A nanobody against quinol monooxygenase YgiN

The starting design was a 120-residue nanobody (VHH) that sat mainly along a helical stretch of its target, quinol monooxygenase YgiN from Actinomycetes. None of these nanobodies was made or assayed, and every structure and outcome described is a prediction.

Target sequence: MTYGRLGRFTAQPGGRDELVAVLRRAAEAMHRDPGCLHYVVGTSQEPDAVWVWEAWTDKAAHDASLEPPEVRETIAAAMPLIAGMSDVAELDVVGGKGLPEEHA

Starting nanobody, numbered sequentially along the chain: EVQLAESGGGLVEPGGSLRLSCAASGRTSRIRIMGWGRQAPGKQRELVATITDRGTAFYVDSVKGRFTISRDNAKNTVYLQMNSLKPEDTAVYYCNALLKPDFNEDGWSWGQGTQVTVSS

The predicted pose of the binder on its target:
């Protein structure tokens, strides 16, 4: 079952561009992860918010993607750039455009 | 599973230095990233420094060049050397450990905190 994550992260004041840069490097690395279907970083009119939409072949693929030491360094770099609370929704993806065809 | 115990807080004049320590106990083999956060009166808690299990450190701009995080994996201890302290550094400082590599609250462990006061 396709596993989705939608995160909204509030950057420290003045830190949104740096947080975006860190998360975009994470997104670039996902090109090499066959379990990652989508990893999209965005901003909105909310001045400090950064949004990340993710889709994975399953939750295990997502969890495994976090174990490499280089990914841990990306996470550690992002953590101080995030102010206070972050909201992450986990999703059972029920369908949509841009998803792989149903499993045979 | 993981308990974090901070020490080293105190009262110091502007320009002074303090060294914070945090000893981790319990299921410490699950700790991936450690850090230091702080909470000033009336403000939300913020992380100011993090360090990976390989020793790579990251800082917020407000403390870069003044604070140094370090880690002794053999002792399961993380340190924060704070130099050139300013009144705006006044806060309760909390040791932090990330047990699950996501940002949900249940993957984080925090200590009880140690007070740092920078005042004449």
């Amino acid at each position: 079952m396709t596993y989705g994550r939608l995160g909204r992260f509030t950057a420290q004041p003045g830190g949104r561009d740096e947080l975006v840069a860190v998360l975009r490097r994470a997104a670039e690395a996902m090109h090499r992860d066959p379990g990652c279907l989508h990893y999209v970083v965005g901003t909105s009119q909310e001045p400090d918010a950064v949004w990340v939409w993710e889709a994975w072949t399953d939750k295990a693929a997502h969890d495994a993607s976090l174990e490499p030491p280089e990914v841990r360094e990306t996470i550690a770099a992002a953590m101080p750039l995030i102010a206070g609370m972050s909201d992450v929704a986990e999703l059972d993806v029920v369908g949509g455009k841009g998803l792989p065809e149903e499993h045979a | 599973e993981v308990q974090l115990a901070e020490s080293g807080g105190g009262l110091v004049e502007p320009g002074g230095s303090l060294r914070l320590s945090c000893a981790a106990s319990g299921r410490t083999s699950r700790i991936r990233i450690m850090g230091w956060g702080r909470q000033a009166p009336g403000k939300q808690r913020e992380l100011v420094a993090t360090i990976t299990d390989r020793g790579t450190a990251f800082y917020v701009d407000s403390v870069k060049g003044r604070f140094t995080i370090s880690r002794d994996n053999a002792k399961n201890t993380v340190y924060l050397q704070m130099n050139s302290l300013k009144p705006e550094d006044t806060a309760v400082y909390y040791c932090n450990a990330l047990l699950k590599p996501d940002f949900n609250e249940d993957g984080w462990s925090w200590g009880q905190g140690t007070q740092v006061t920078v005042s004449s």

Binder residues I33, L47, T50, F103 and W108 gathered around target M79, and T50 also hydrogen-bonded to the backbone of target A76. In CDR2, T52, T56 and F58 met target E73, while D53 paired with target R72. In CDR1, R32 formed a salt bridge with target E67 and lay against target R72. CDR3 reached target L66 through P101 and target F9 through F103. Each trial was made on the best design so far, called the working design, and compared with it.

1. F58S, in CDR2, scored below the starting design and was dropped. The phenylalanine had covered E73, A76 and A77 on the target helix. The serine variant could not be placed reliably, so its contacts were unknown, though such a short side chain may have left too little to rest on the helix.

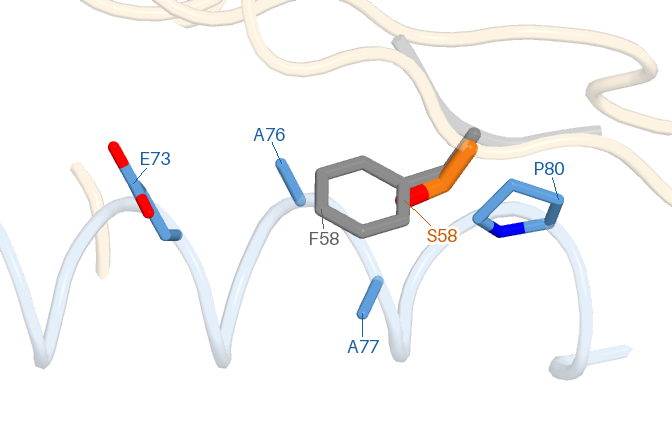
F58S is shown with the old side chain in gray, the new one in orange, and target E73, A76, A77 and P80 in blue. Here and below, any dashes link polar atoms that lie close in one sampled model; the text follows the consensus of the predictions, so the two can differ.

2. R32P, in CDR1, scored far above the starting design and became the working design. Arginine had paired with target E67, but it had also held a positive charge beside target R72. Proline gave up the salt bridge and stayed in contact with R72. Relief of the repulsion was a likely reason for the gain, and proline may also have stiffened the loop. Elsewhere, binder D61 no longer sat close to the similarly charged target E18.

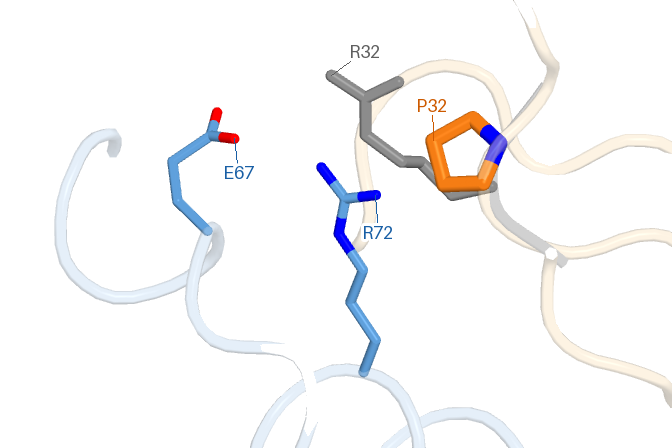
R32P is shown with target E67 and R72.

3. N104H, in CDR3, scored about level with the working design and was not kept. Asparagine had only grazed target V88, whereas histidine lay against F9, S86 and V88. Binder E105 gained a hydrogen bond to the backbone of target M85, and binder F103 traded target I82 for T74. The contacts did not explain why this fuller interface brought no benefit.

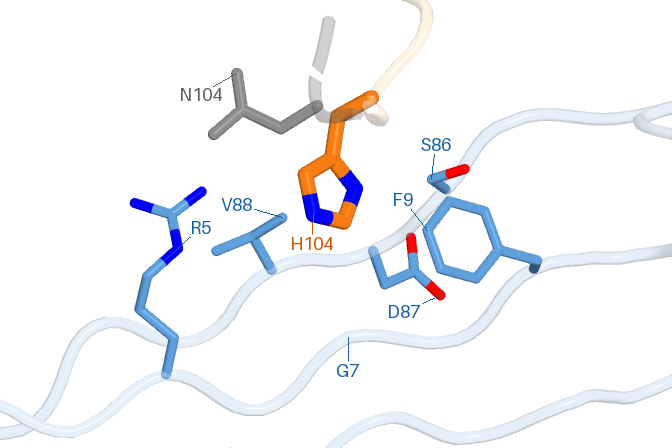
N104H is shown with target R5, G7, F9, S86, D87 and V88.

4. With L98N, in CDR3, the nanobody scored above the working design, and the substitution was carried forward. Both side chains touched target M79, and the contact changes came further along the loop. Binder D102 replaced P101 against target L66, while binder F103 left target I82 and gained A26 and T74. The benefit may therefore have come from the way CDR3 settled around the more polar residue.

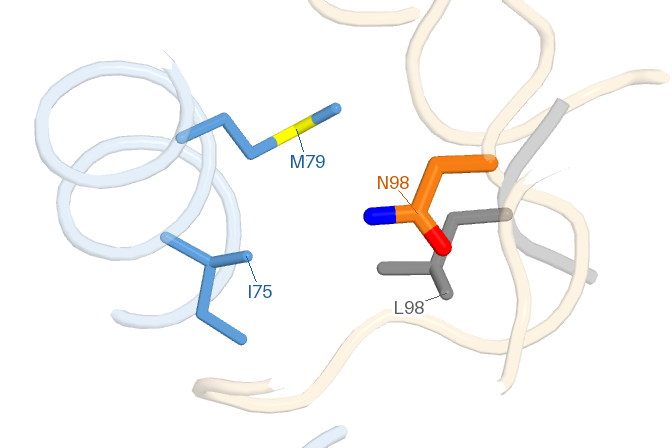
L98N is shown with target I75 and M79.

5. N104Y+W108Q, both in CDR3, scored above the working design, and both were kept. Where asparagine had made only glancing contacts, tyrosine lay across the target's strands at R5, G7, F9 and V88. Glutamine kept the tryptophan's contact with target M79 but not with I82, and binder E105 lost target G84. A broad ring suits the open surface over a strand glycine, but neither substitution was tried alone, so the credit belonged to the pair.

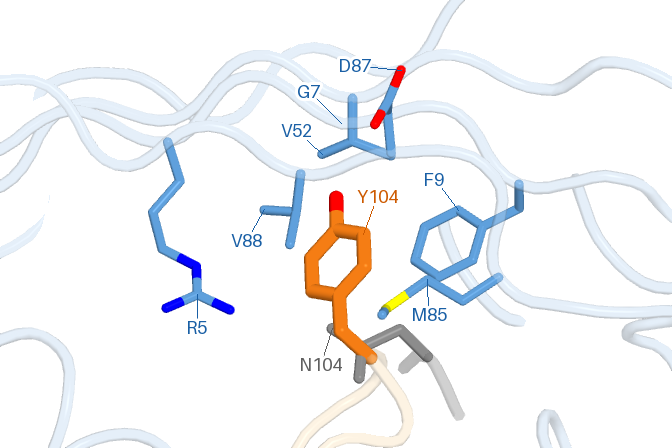
N104Y is shown with target R5, G7, F9, V52, M85, D87 and V88.

6. The CDR2 pair T56V+F58Y scored about the same as the working design and was set aside. Valine still touched target E73 but could not keep threonine's hydrogen bond to it. Tyrosine preserved the ring contacts with target E73, A76 and A77 and added a hydrogen bond to the E73 backbone. The loss and gain may have cancelled, or neither may have mattered much.

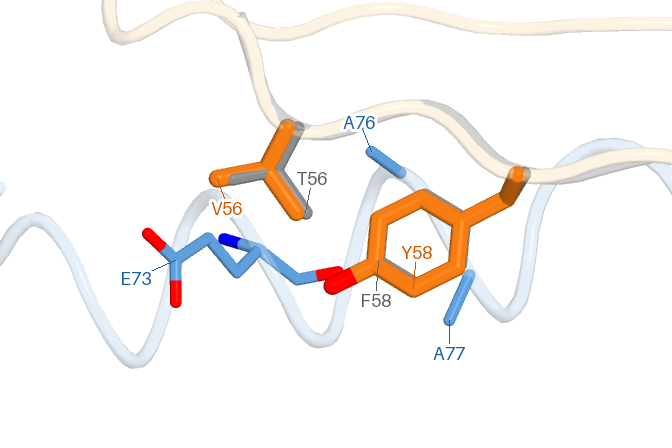
T56V+F58Y is shown with target E73, A76 and A77.

7. D102E, in CDR3, scored below the working design, so aspartate stayed. The longer acid kept the salt bridge with target R5 but lost contact with L66. Binder R54 also lost its salt bridge with target E73, and binder F103 lost target A26. New contacts elsewhere, including binder Y104 with target D87, did not make up the difference. With the charge unchanged, side-chain length appeared to matter here.

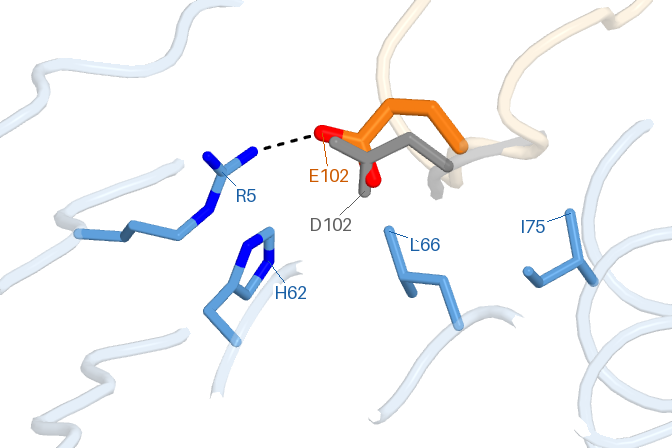
D102E is shown with target R5, H62, L66 and I75.

8. The CDR3 substitution P101S scored below the working design and was rejected. Proline had rested on target I75, while serine only brushed L66, R72 and I75. Binder F103 lost target A26 and T74, and binder Q108 lost target M79, although binder I33 and T52 gained target R72. These scattered changes suggested that proline both supplied a nonpolar contact and held the loop in shape.

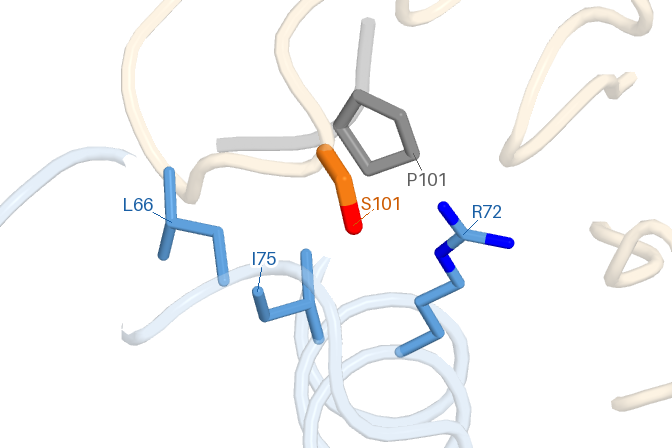
P101S is shown with target L66, R72 and I75.

9. T52L+E105L, in CDR2 and CDR3 respectively, scored below the working design, and neither was kept. Binder L52 extended beyond target E73 to R72 and A76, while position 105 moved from target M85 to M79 and I82. Meanwhile, binder T56 lost its hold on target E73, hydrogen bond included, and binder T50 no longer nestled against target A76. The larger residue at 52 may have displaced its neighbours, but its effect was not isolated.

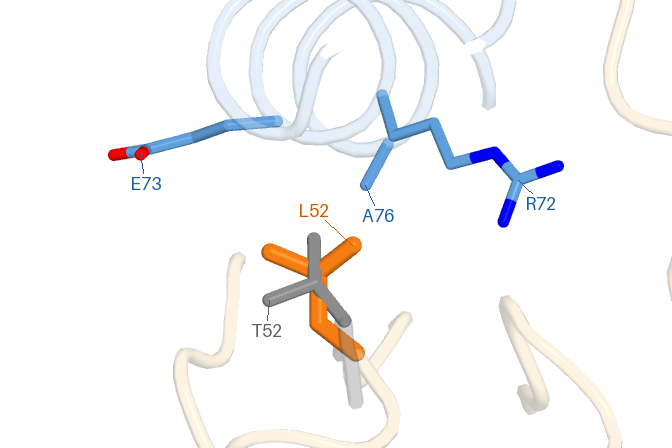
T52L is shown with target R72, E73 and A76.

10. I33F, in CDR1, scored far below the working design and was discarded. Isoleucine had fitted against the nonpolar patch formed by target I75, A76 and M79. No dependable arrangement emerged for the phenylalanine variant. Since both residues are hydrophobic, the likeliest inference was that the larger, flat ring did not fit the space.

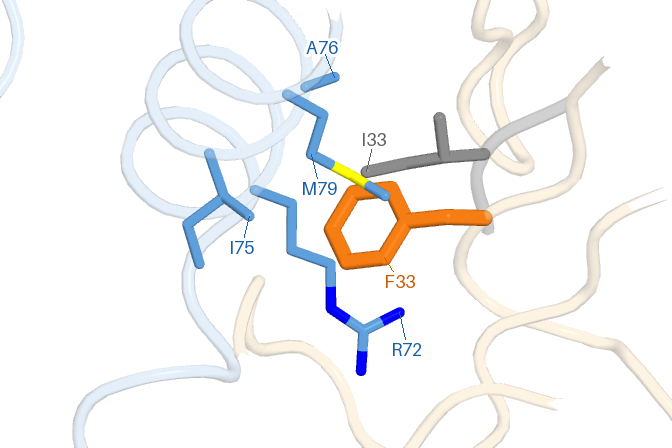
I33F is shown with target R72, I75, A76 and M79.

11. Together, T56Y+F103I, in CDR2 and CDR3, scored below the working design and were dropped. Tyrosine touched target E73 without threonine's hydrogen bond. Binder F103 had occupied a largely nonpolar pocket lined by target F9, L23, A26, T74, I75 and A78, of which isoleucine reached only F9 and I75. Poorer filling was a plausible cause, although either substitution could have contributed.

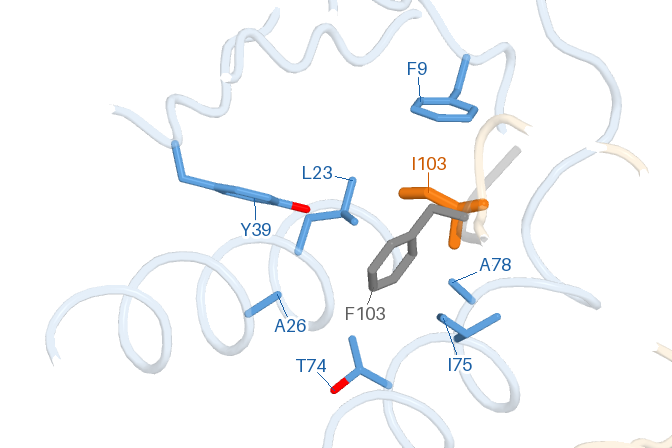
F103I is shown with target F9, L23, A26, Y39, T74, I75 and A78.

12. F58N, in CDR2, scored roughly on a par with the working design, which kept its phenylalanine. Asparagine retained target A77 but gave up E73 and A76. Binder T50 also lost its close fit against target A76. In possible compensation, binder T52 gained a hydrogen bond to target E73, and binder P101 reached target R72. A ring was thus not essential at 58, and ring loss alone seemed an incomplete explanation for serine's result in the starting design.

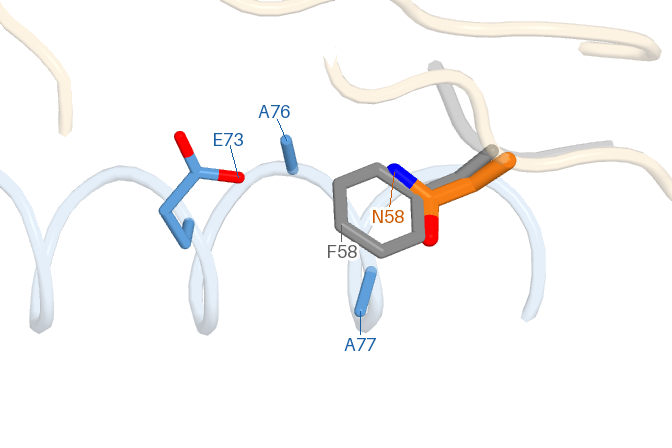
F58N is shown with target E73, A76 and A77.

13. Y104K+E105L, in CDR3, scored about even with the working design and was not adopted. Lysine kept target R5 and V88, lost G7 and F9, and formed a salt bridge with E90. Leucine again exchanged target M85 for M79 and I82, and binder F103 lost target A26. The new contacts may have offset the missing ring. That E105L was tolerated here pointed toward T52L as the problem in trial 9, without proving it.

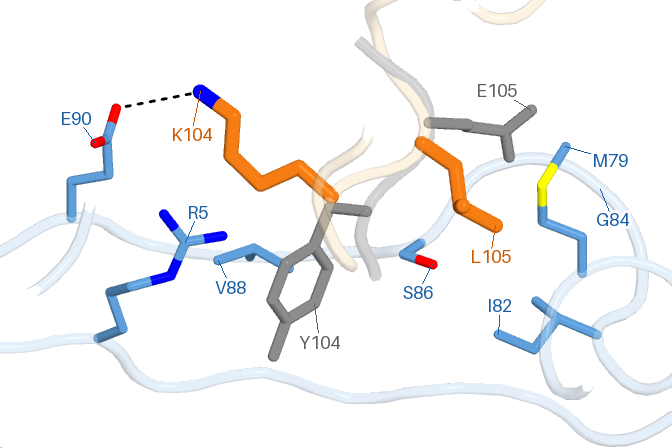
Y104K+E105L is shown with target R5, M79, I82, G84, S86, V88 and E90.

14. F103M, alone in CDR3, scored below the working design, and phenylalanine was retained. Methionine still reached target F9, L23, I75 and A78 but missed A26 and T74. A slim, flexible chain probably filled the pocket less well than a rigid ring. This reading also fitted the reduced reach of isoleucine in trial 11.

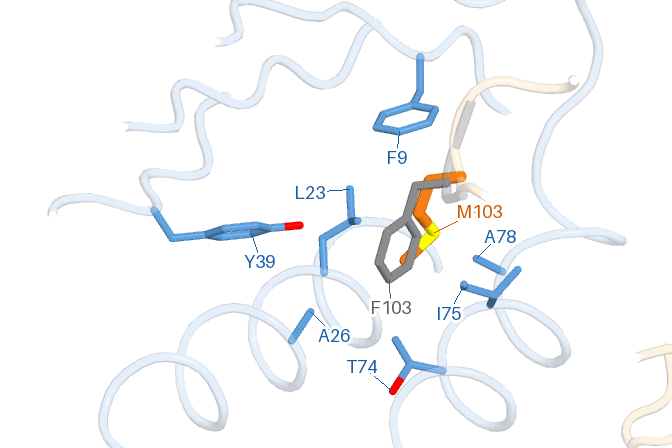
F103M is shown with target F9, L23, A26, Y39, T74, I75 and A78.

15. P32R, which restored the original CDR1 residue, scored below the working design, so proline remained. Both residues touched target R72, but arginine brought back the neighbouring positive charge, this time without a salt bridge to target E67. The result agreed with trial 2, though it still did not separate charge repulsion from loop stiffness.

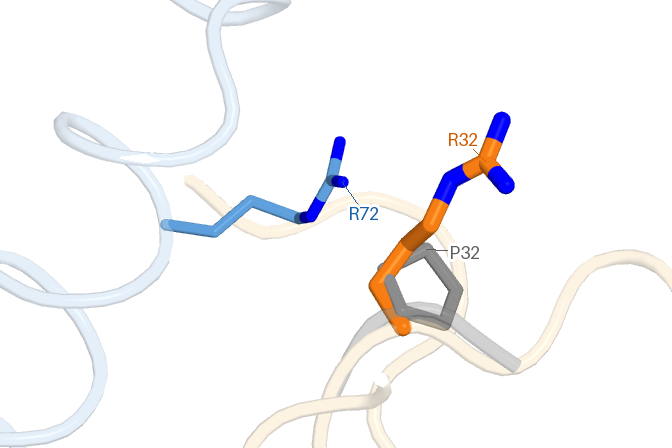
P32R is shown with target R72.

16. T56S+Q108Y, in CDR2 and CDR3, scored much like the working design and was not taken up. Serine preserved the hydrogen bond and contact with target E73, and tyrosine met target M79 as glutamine had. Binder F103 gained target L66, while binder R54 lost its salt bridge with target E73. Both new residues took over the old contacts, which was consistent with the lack of change.

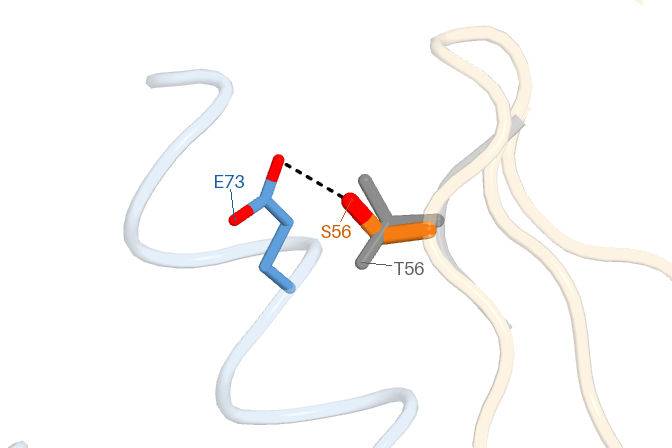
T56S is shown with target E73.

The best design overall was the one reached in trial 5, carrying R32P+L98N+N104Y+W108Q. It scored far above the starting design, and its interface was predicted with confidence.

Final nanobody: EVQLAESGGGLVEPGGSLRLSCAASGRTSRIPIMGWGRQAPGKQRELVATITDRGTAFYVDSVKGRFTISRDNAKNTVYLQMNSLKPEDTAVYYCNANLKPDFYEDGQSWGQGTQVTVSS

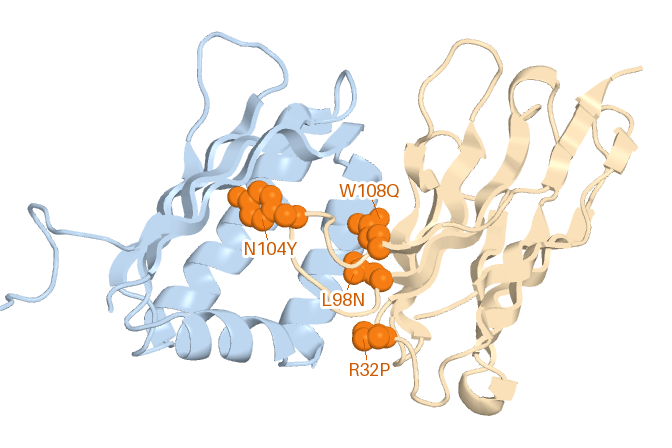
The whole final complex is shown with the target in pale blue, the binder in pale orange, and the side chains that differ from the start as orange spheres.

Taken together, the predictions favored a binder that fitted closely against the target helix around I75, A76 and M79 and extended CDR3 into the adjoining pocket. On the binder, that meant isoleucine at 33, phenylalanine at 103, proline at 101 against target I75, and the short acid D102 paired with target R5. Proline was preferred at 32, beside target R72, and asparagine over leucine at 98. Y104 on the target's strands and Q108 beside target M79 were favored as a pair, although lysine at 104 and tyrosine at 108 were each tolerated in other combinations.

In CDR2, the favored design kept threonines at 50, 52 and 56 along target E73 and A76, with R54 paired to target E73. Position 56 also accepted serine or valine in paired substitutions, and 58 accepted phenylalanine, asparagine or, alongside V56, tyrosine, all of which reached target A77. The predictions argued against arginine at 32, a bulky ring at 33, serine at 58 or 101, a longer acid at 102 and less complete pocket filling at 103, and more tentatively against leucine at 52.